# Mutating a minibinder against restriction endonuclease subunit S

A tyrosine on one of the target's helices sits in the middle of this site, flanked by nonpolar side chains and by loops carrying lysines and an aspartate. The target is restriction endonuclease subunit S, possibly a single domain of it, and the binder is a 92-residue miniprotein. All structures and outcomes here are computed predictions, unverified by measurement.

Target sequence: MGSKWKRVIVADVCTSIVDCVNKTAPVVEYPTDYKMIRTPNIRAGKVTLDGCRYVEKEVYETWTRRSKPQKGDVLLTREAPLGEVGIITTDENIFLGQRIMQYRADKNKIDPYFLLYSFLSPDLQQQFSMHEGSGSVVSHIRVGDCSKFEINITPLDLL

Starting binder: NMRDAFEEIMFEATDAIAAGKPKKALRIIRRDMKAAYKRAAKKAKSKKERKKLKKLYKRYKKLYLEAARYMIKLLGLDAGDDDDDDDDDDLD

Folding the sequences together gives this model.
Amino acid sequence: MGSKWKRVIVADVCTSIVDCVNKTAPVVEYPTDYKMIRTPNIRAGKVTLDGCRYVEKEVYETWTRRSKPQKGDVLLTREAPLGEVGIITTDENIFLGQRIMQYRADKNKIDPYFLLYSFLSPDLQQQFSMHEGSGSVVSHIRVGDCSKFEINITPLDLL
Amino acid sequence: NMRDAFEEIMFEATDAIAAGKPKKALRIIRRDMKAAYKRAAKKAKSKKERKKLKKLYKRYKKLYLEAARYMIKLLGLDAGDDDDDDDDDDLD
Repeated sequence: MGSKWKRVIVADVCTSIVDCVNKTAPVVEYPTDYKMIRTPNIRAGKVTLDGCRYVEKEVYETWTRRSKPQKGDVLLTREAPLGEVGIITTDENIFLGQRIMQYRADKNKIDPYFLLYSFLSPDLQQQFSMHEGSGSVVSHIRVGDCSKFEINITPLDLL
Repeated sequence: NMRDAFEEIMFEATDAIAAGKPKKALRIIRRDMKAAYKRAAKKAKSKKERKKLKKLYKRYKKLYLEAARYMIKLLGLDAGDDDDDDDDDDLD
């Protein structure tokens, strides 16, 4: 007890924050080892594969060039709907469809589930919702704002 | 190590929540984190190290149970009553 909370910018506790490729991936109608996560797959803290789409390996490699999603990454939907959050728990080869941000916790600074819990909390959900009407008819979070959210951390939760 | 074990336990609990099994998820967290802590504490080479491991275990258990309960709530699932935990903390 007696931990002192401090307010930090989320970028300071992540090793990476990566947006999706802003381009429709060429999907195939048959199962492959390479699965596209869409916004309906992100819900209430979990990333699921139900109803995911499939791509060929070359598309997967192109869409993961900046970062390959992995277990422990926290995903945020930027719109449709805005503010859904989930953590990746699968080892499968997944990549992000449009309107999704990927946050990778720096485990020396924050636990991935603490990051997830923070994003699910009323504090962060209010921060996400304050982006409604950001110069658009459709509510969305701008990519440039995704690194600037603030979270409360305690120094002792990293020991 | 113990933290790696805790992460795998929490991934398993998260999968159980997503499968509509919230009681199983909470049981996984409580039972398996305790087992992982006991294994680590048995291998500790000093009283100071065991004390540090116990502090870490209590903090992660609290964090993971809070996160799991919140995810269960968001999914509209029912894990039963609000306090099925043992009360190790009554003697502070």

The binder's first and third helices both touch that tyrosine, the target's Tyr113. Each trial mutates the best design so far and is compared with it.

## K55M

Is K55M a good or bad idea for binding? A good one: predicted affinity rises. Neither lysine nor methionine at this third-helix position touches the target steadily, so contacts don't explain the gain. K55M is carried forward.

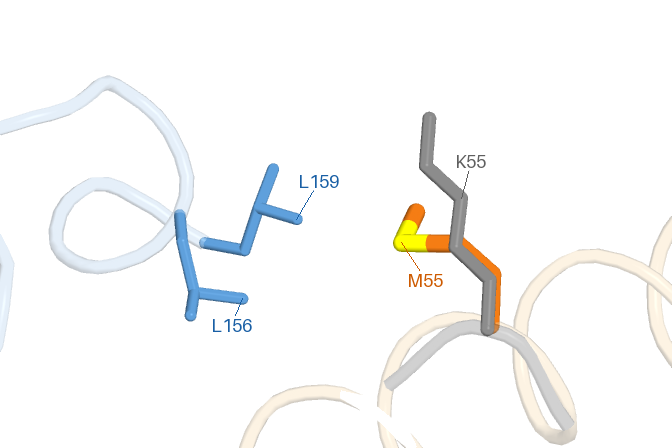
K55M near the target's Leu156 and Leu159, with the old side chain gray, the new one orange and target residues blue. Throughout, dashed lines are the polar contacts of just the one model drawn; the description keeps to bonds found in a majority of the models.

## Y70L

What does Y70L do to affinity? The model raises it. Leucine, on the third helix, gives up tyrosine's hydrogen bond to the backbone of the target's Leu120 but still packs against Tyr117 and Leu120. A smaller, wholly nonpolar side chain may suit this greasy patch. Y70L is kept.

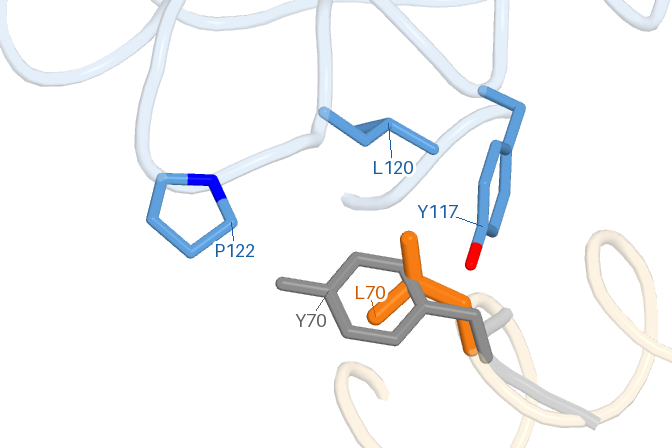
Y70L with the target's Tyr117, Leu120 and Pro122.

## L74M

Would the L74M variant lose its grip? No, the predicted grip stays about the same. Late in the third helix, methionine rests on the target's Ala44 and Leu120, as the similarly hydrophobic leucine does. Leu74 stays.

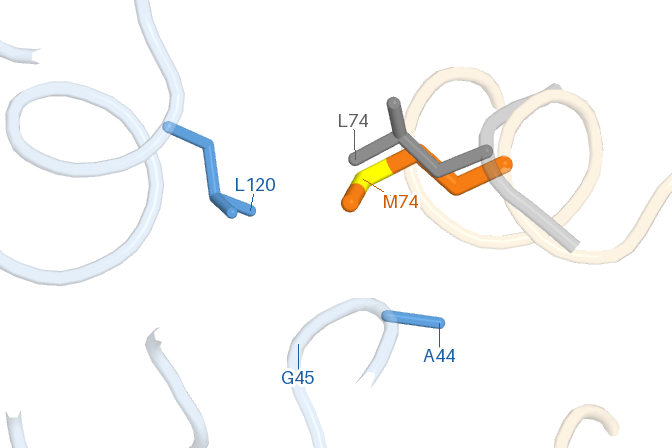
L74M with the target's Ala44, Gly45 and Leu120.

## E66Q

If I introduce E66Q, does binding go down? No, it is expected to hold steady. Glutamate and glutamine both lean from the third helix onto the target's Tyr117, suggesting that the negative charge matters little. The mutation is set aside.

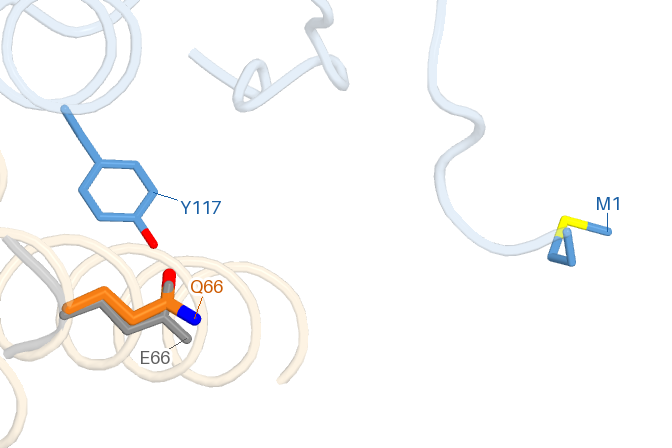
E66Q with the target's Met1 and Tyr117.

## E7Y/Y60K/L74Y

Does E7Y/Y60K/L74Y help or hurt? Neither, in the model. On the first helix, Tyr7 packs on the target's Lys107 and Pro112, shedding both glutamate's salt bridge to Lys107 and its unfavorable closeness to Asp111. On the third, Lys60 replaces packing on Asp111 with a salt bridge, while Tyr74 keeps leucine's partners and hydrogen-bonds to the target's Leu120 backbone. Gains and losses may cancel, and none is kept.

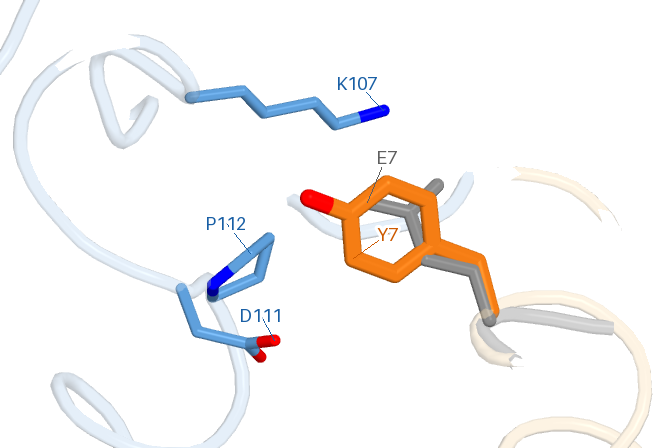
E7Y with the target's Lys107, Asp111 and Pro112.

## E7K/F11M/L74V

Is E7K/F11M/L74V a good idea? No, predicted binding drops sharply, and the model cannot place the binder reliably. Lysine replaces a glutamate paired with the target's Lys107, inviting repulsion. Methionine removes a first-helix ring lying against the target's Lys71, Gly72, Thr89 and Tyr113, and valine shortens the reach toward Ala44 and Leu120. Any could be responsible, and all are dropped.

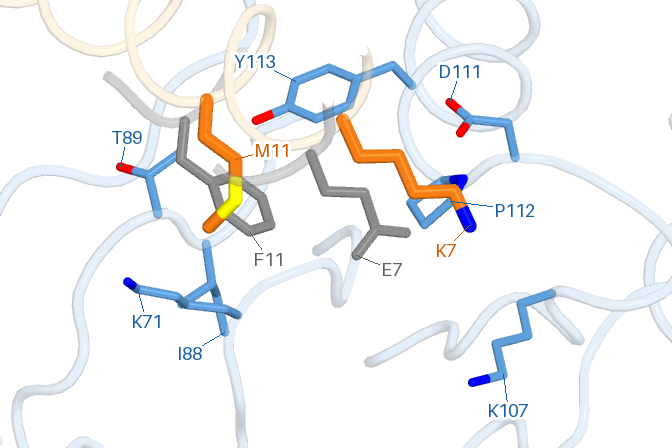
F11M and E7K with target residues including Lys71, Lys107 and Tyr113.

## E7Q/R59P/L63K

How does E7Q/R59P/L63K affect affinity? It leaves the prediction about level. Gln7 trades a salt bridge for hydrogen bonds to the target's Lys107 and Asp111. On the third helix, Pro59 loses arginine's faint touch on the target's Leu156, and Lys63 keeps Phe114 but loses Asp111 and Tyr113. The binder's Tyr60 and Tyr64 also reach Phe114, perhaps compensating. The set is not adopted.

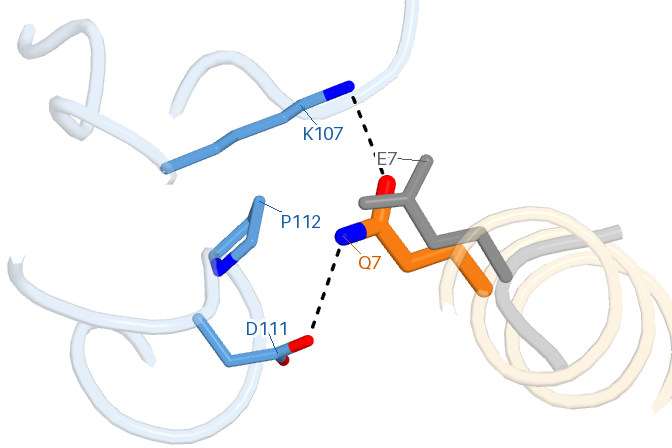
E7Q with the target's Lys107, Asp111 and Pro112.

## M10I/Y64M/L74V

Would M10I/Y64M/L74V loosen the grip? Yes, greatly, according to the model, which finds no dependable binding position. The binder's Met10 and Tyr64 both pack on the target's Tyr113, and methionine cannot replace Tyr64's hydroxyl bond to Asp111. Valine at 74 again accompanies a collapse, but is never tested alone. The set is discarded.

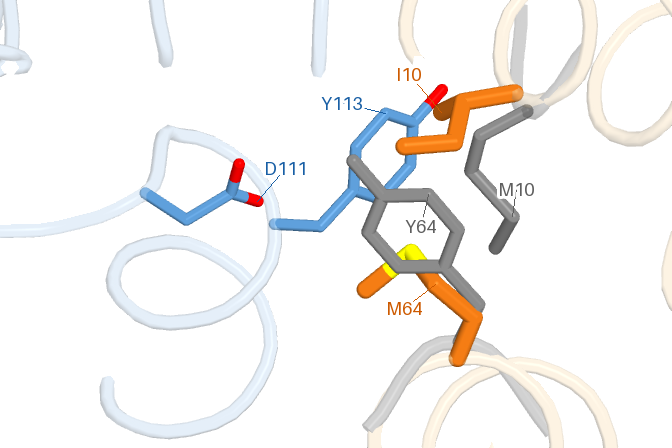
Y64M and M10I, overlaid on the earlier design's pose, with the target's Asp111 and Tyr113.

## E66V

Does binding fall if I introduce E66V? No, computed binding barely moves. Valine packs on the target's Tyr117 as glutamate and glutamine do, so this contact seems undemanding. Glu66 stays.

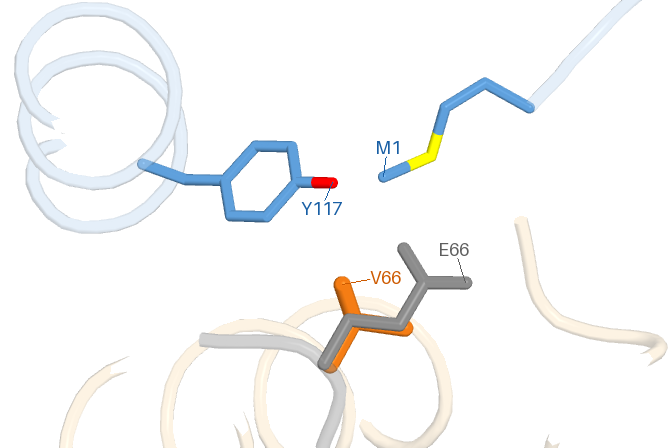
E66V with the target's Met1 and Tyr117.

## F11Q

Does F11Q help or hurt? It hurts predicted binding badly. Phenylalanine spans the target's Lys71, Gly72, Thr89 and Tyr113, whereas glutamine touches only Thr89. The binder also loses Glu8's salt bridge to Lys71 and Thr14's hydrogen bond to Tyr113, though Leu63 picks up the target's Trp5. The flat ring probably steadies this whole stretch, and Phe11 stays.

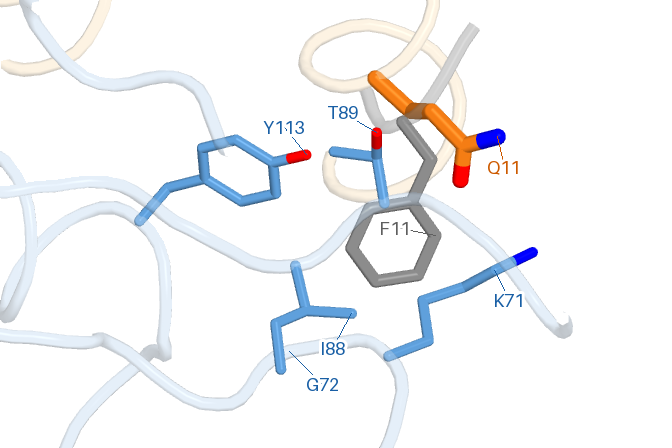
F11Q with the target's Lys71, Gly72, Ile88, Thr89 and Tyr113.

## K62Q/M71Q/L75Y

Is K62Q/M71Q/L75Y a good or bad idea? A bad one: modelled binding drops. Along the third helix, position 62 has no steady contact either way. Gln71 exchanges packing on the target's Gly45 for a hydrogen bond to its backbone, and Tyr75 keeps the target's Ala44 but loses Lys46. The binder's Glu66 also leaves Tyr117. Poorer nonpolar packing may be the cause, though no mutation is isolated. None is kept.

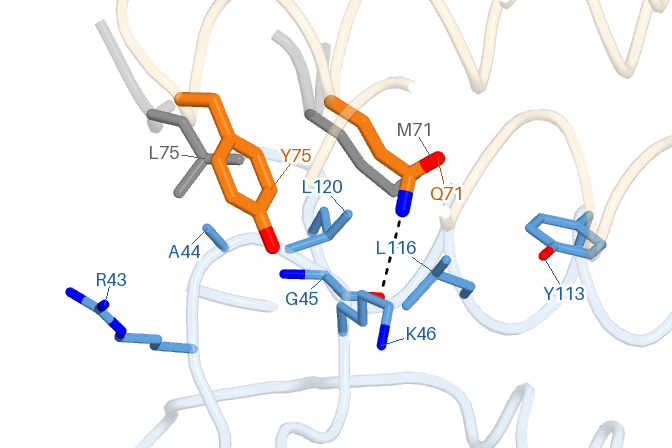
M71Q and L75Y with target residues including Ala44, Gly45 and Lys46.

## A18N/Y60K/E66K

What does A18N/Y60K/E66K do to affinity? It raises it, in the prediction. On the first helix, Asn18 keeps alanine's packing on the target's Lys46 and adds a hydrogen bond involving the backbone. Lys60 forms a salt bridge with the target's Asp111, and Lys66 still packs on Tyr117. The binder's Met71 gains Leu116, while Glu7 no longer packs on Lys107 or crowds Asp111.

The new polar pairings plausibly help, but Y60K also appears in an earlier neutral trial, and no mutation can take sole credit. All three are carried forward.

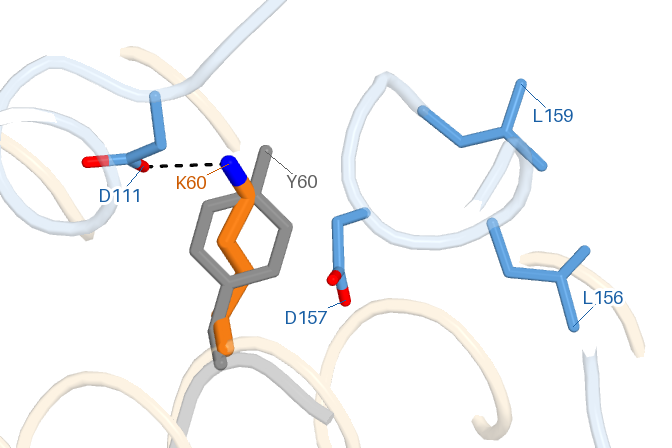
Y60K with the target's Asp111, Leu156, Asp157 and Leu159.

## T14Y

Would the T14Y variant lose its grip? Yes, the predicted grip weakens drastically, with no trustworthy arrangement of the complex. The binder's Thr14, on the first helix, packs on the target's Thr89 and hydrogen-bonds to Tyr113. A tyrosine is probably too bulky for that space, and Thr14 stays.

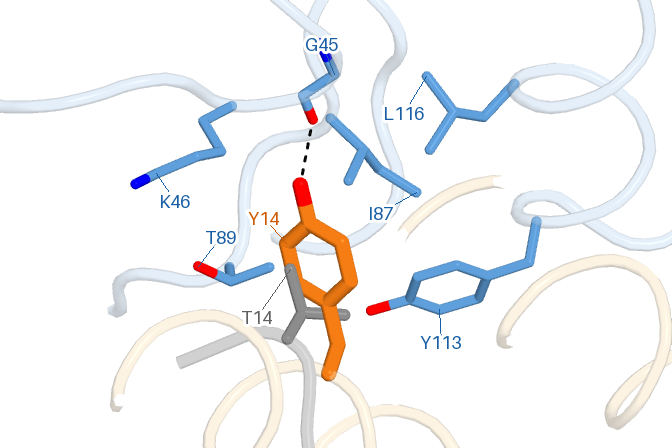
T14Y with target residues including Lys46, Thr89 and Tyr113.

## L63I

If I introduce L63I, does binding go down? No, it holds steady in the model. Isoleucine keeps the target's Tyr113 and Phe114 but leaves Asp111. The binder's Tyr64 also loses Asp111 and Met10 loses its hydrogen bond to Tyr113, while Ala67 gains packing there. Those hydrogen bonds appear dispensable here. Leu63 stays.

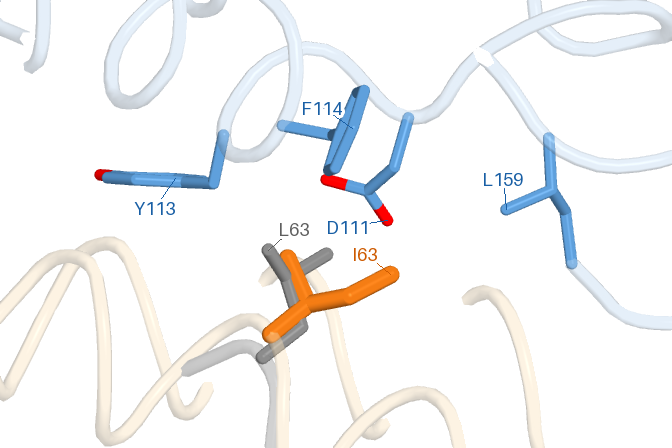
L63I with the target's Asp111, Tyr113, Phe114 and Leu159.

## M10G

Does M10G help or hurt? It greatly hurts computed binding. Glycine retains the backbone hydrogen bond to the target's Tyr113 but has no side chain to pack on it. The binder's Leu63 also loses Tyr113, and Leu74 loses Ala44, though Glu7 regains packing on Lys107. Missing bulk is the likely cause, perhaps along with glycine's tendency to loosen helices. Met10 stays.

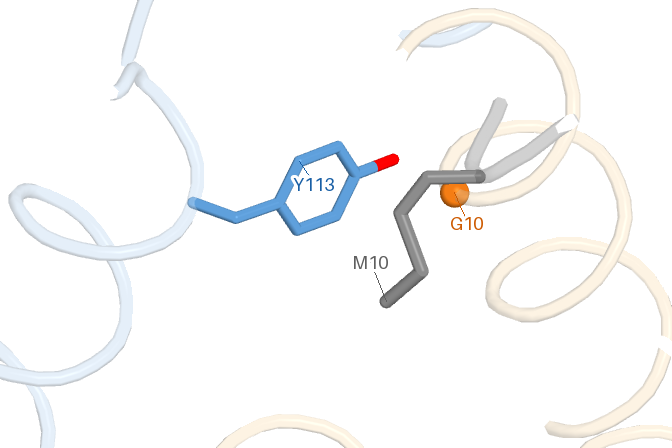
M10G with the target's Tyr113.

## F11H/R59A/L74K

Is F11H/R59A/L74K a good or bad idea? Neither, really: predicted binding is about unchanged. His11 keeps the target's Lys71 and Tyr113, swaps Gly72 for Thr89 and hydrogen-bonds to Tyr113, suggesting that a ring preserves what glutamine cannot. Ala59 only grazes the target's Leu156, where arginine packs, and Lys74's long chain still covers Ala44 and Leu120. The binder's Leu56 gains Leu159, while Met10's hydrogen bond and Leu63's packing on Tyr113 vanish. The set is not adopted.

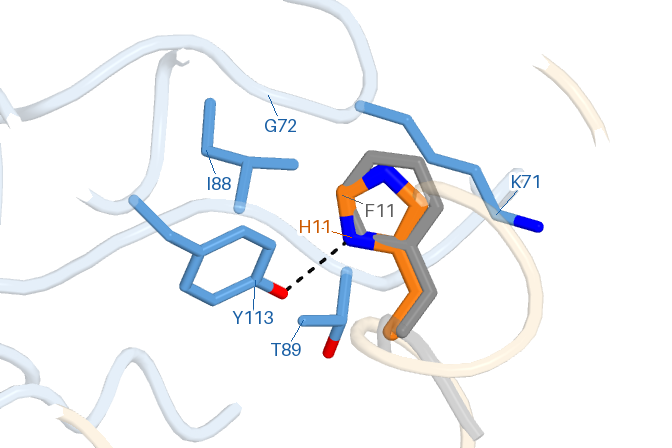
F11H with the target's Lys71, Gly72, Ile88, Thr89 and Tyr113.

## What does this target want from a binder?

The best design overall carries A18N/K55M/Y60K/E66K/Y70L. It is predicted to bind far better than the start, through a confidently modelled interface.

Final binder: NMRDAFEEIMFEATDAINAGKPKKALRIIRRDMKAAYKRAAKKAKSKKERKKLKMLYKRKKKLYLKAARLMIKLLGLDAGDDDDDDDDDDLD

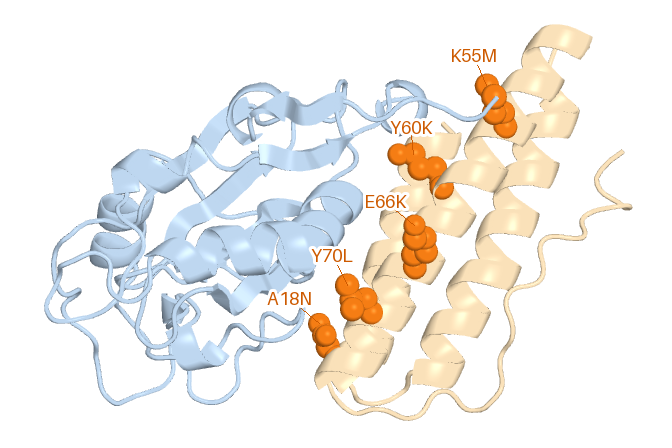
The final complex, with the target pale blue, the binder pale orange and side chains that differ from the start as orange spheres.

The predictions favor close packing around the target's Tyr113: a substantial nonpolar side chain like methionine at binder position 10, an aromatic ring at 11 and a small hydrogen-bonding residue like threonine at 14. Leu63 and Tyr64 complete that cluster from the third helix.

Farther along, they favor leucine over tyrosine at 70, against the target's Tyr117 and Leu120, with Met71 and Leu75 retained on the loop around Gly45. Position 74 tolerates several longer side chains, and 66 accepts varied chemistry. Methionine is favored at 55, for no evident reason at the interface. Around the edge, the final binder pairs Glu7, Glu8 and Lys60 with the target's Lys107, Lys71 and Asp111, and Asn18 with Lys46.

The clearest things to avoid, by these predictions, are glycine at 10, glutamine at 11 and a bulky ring at 14. Valine at 74 is suspect, though only on the evidence of combined mutations.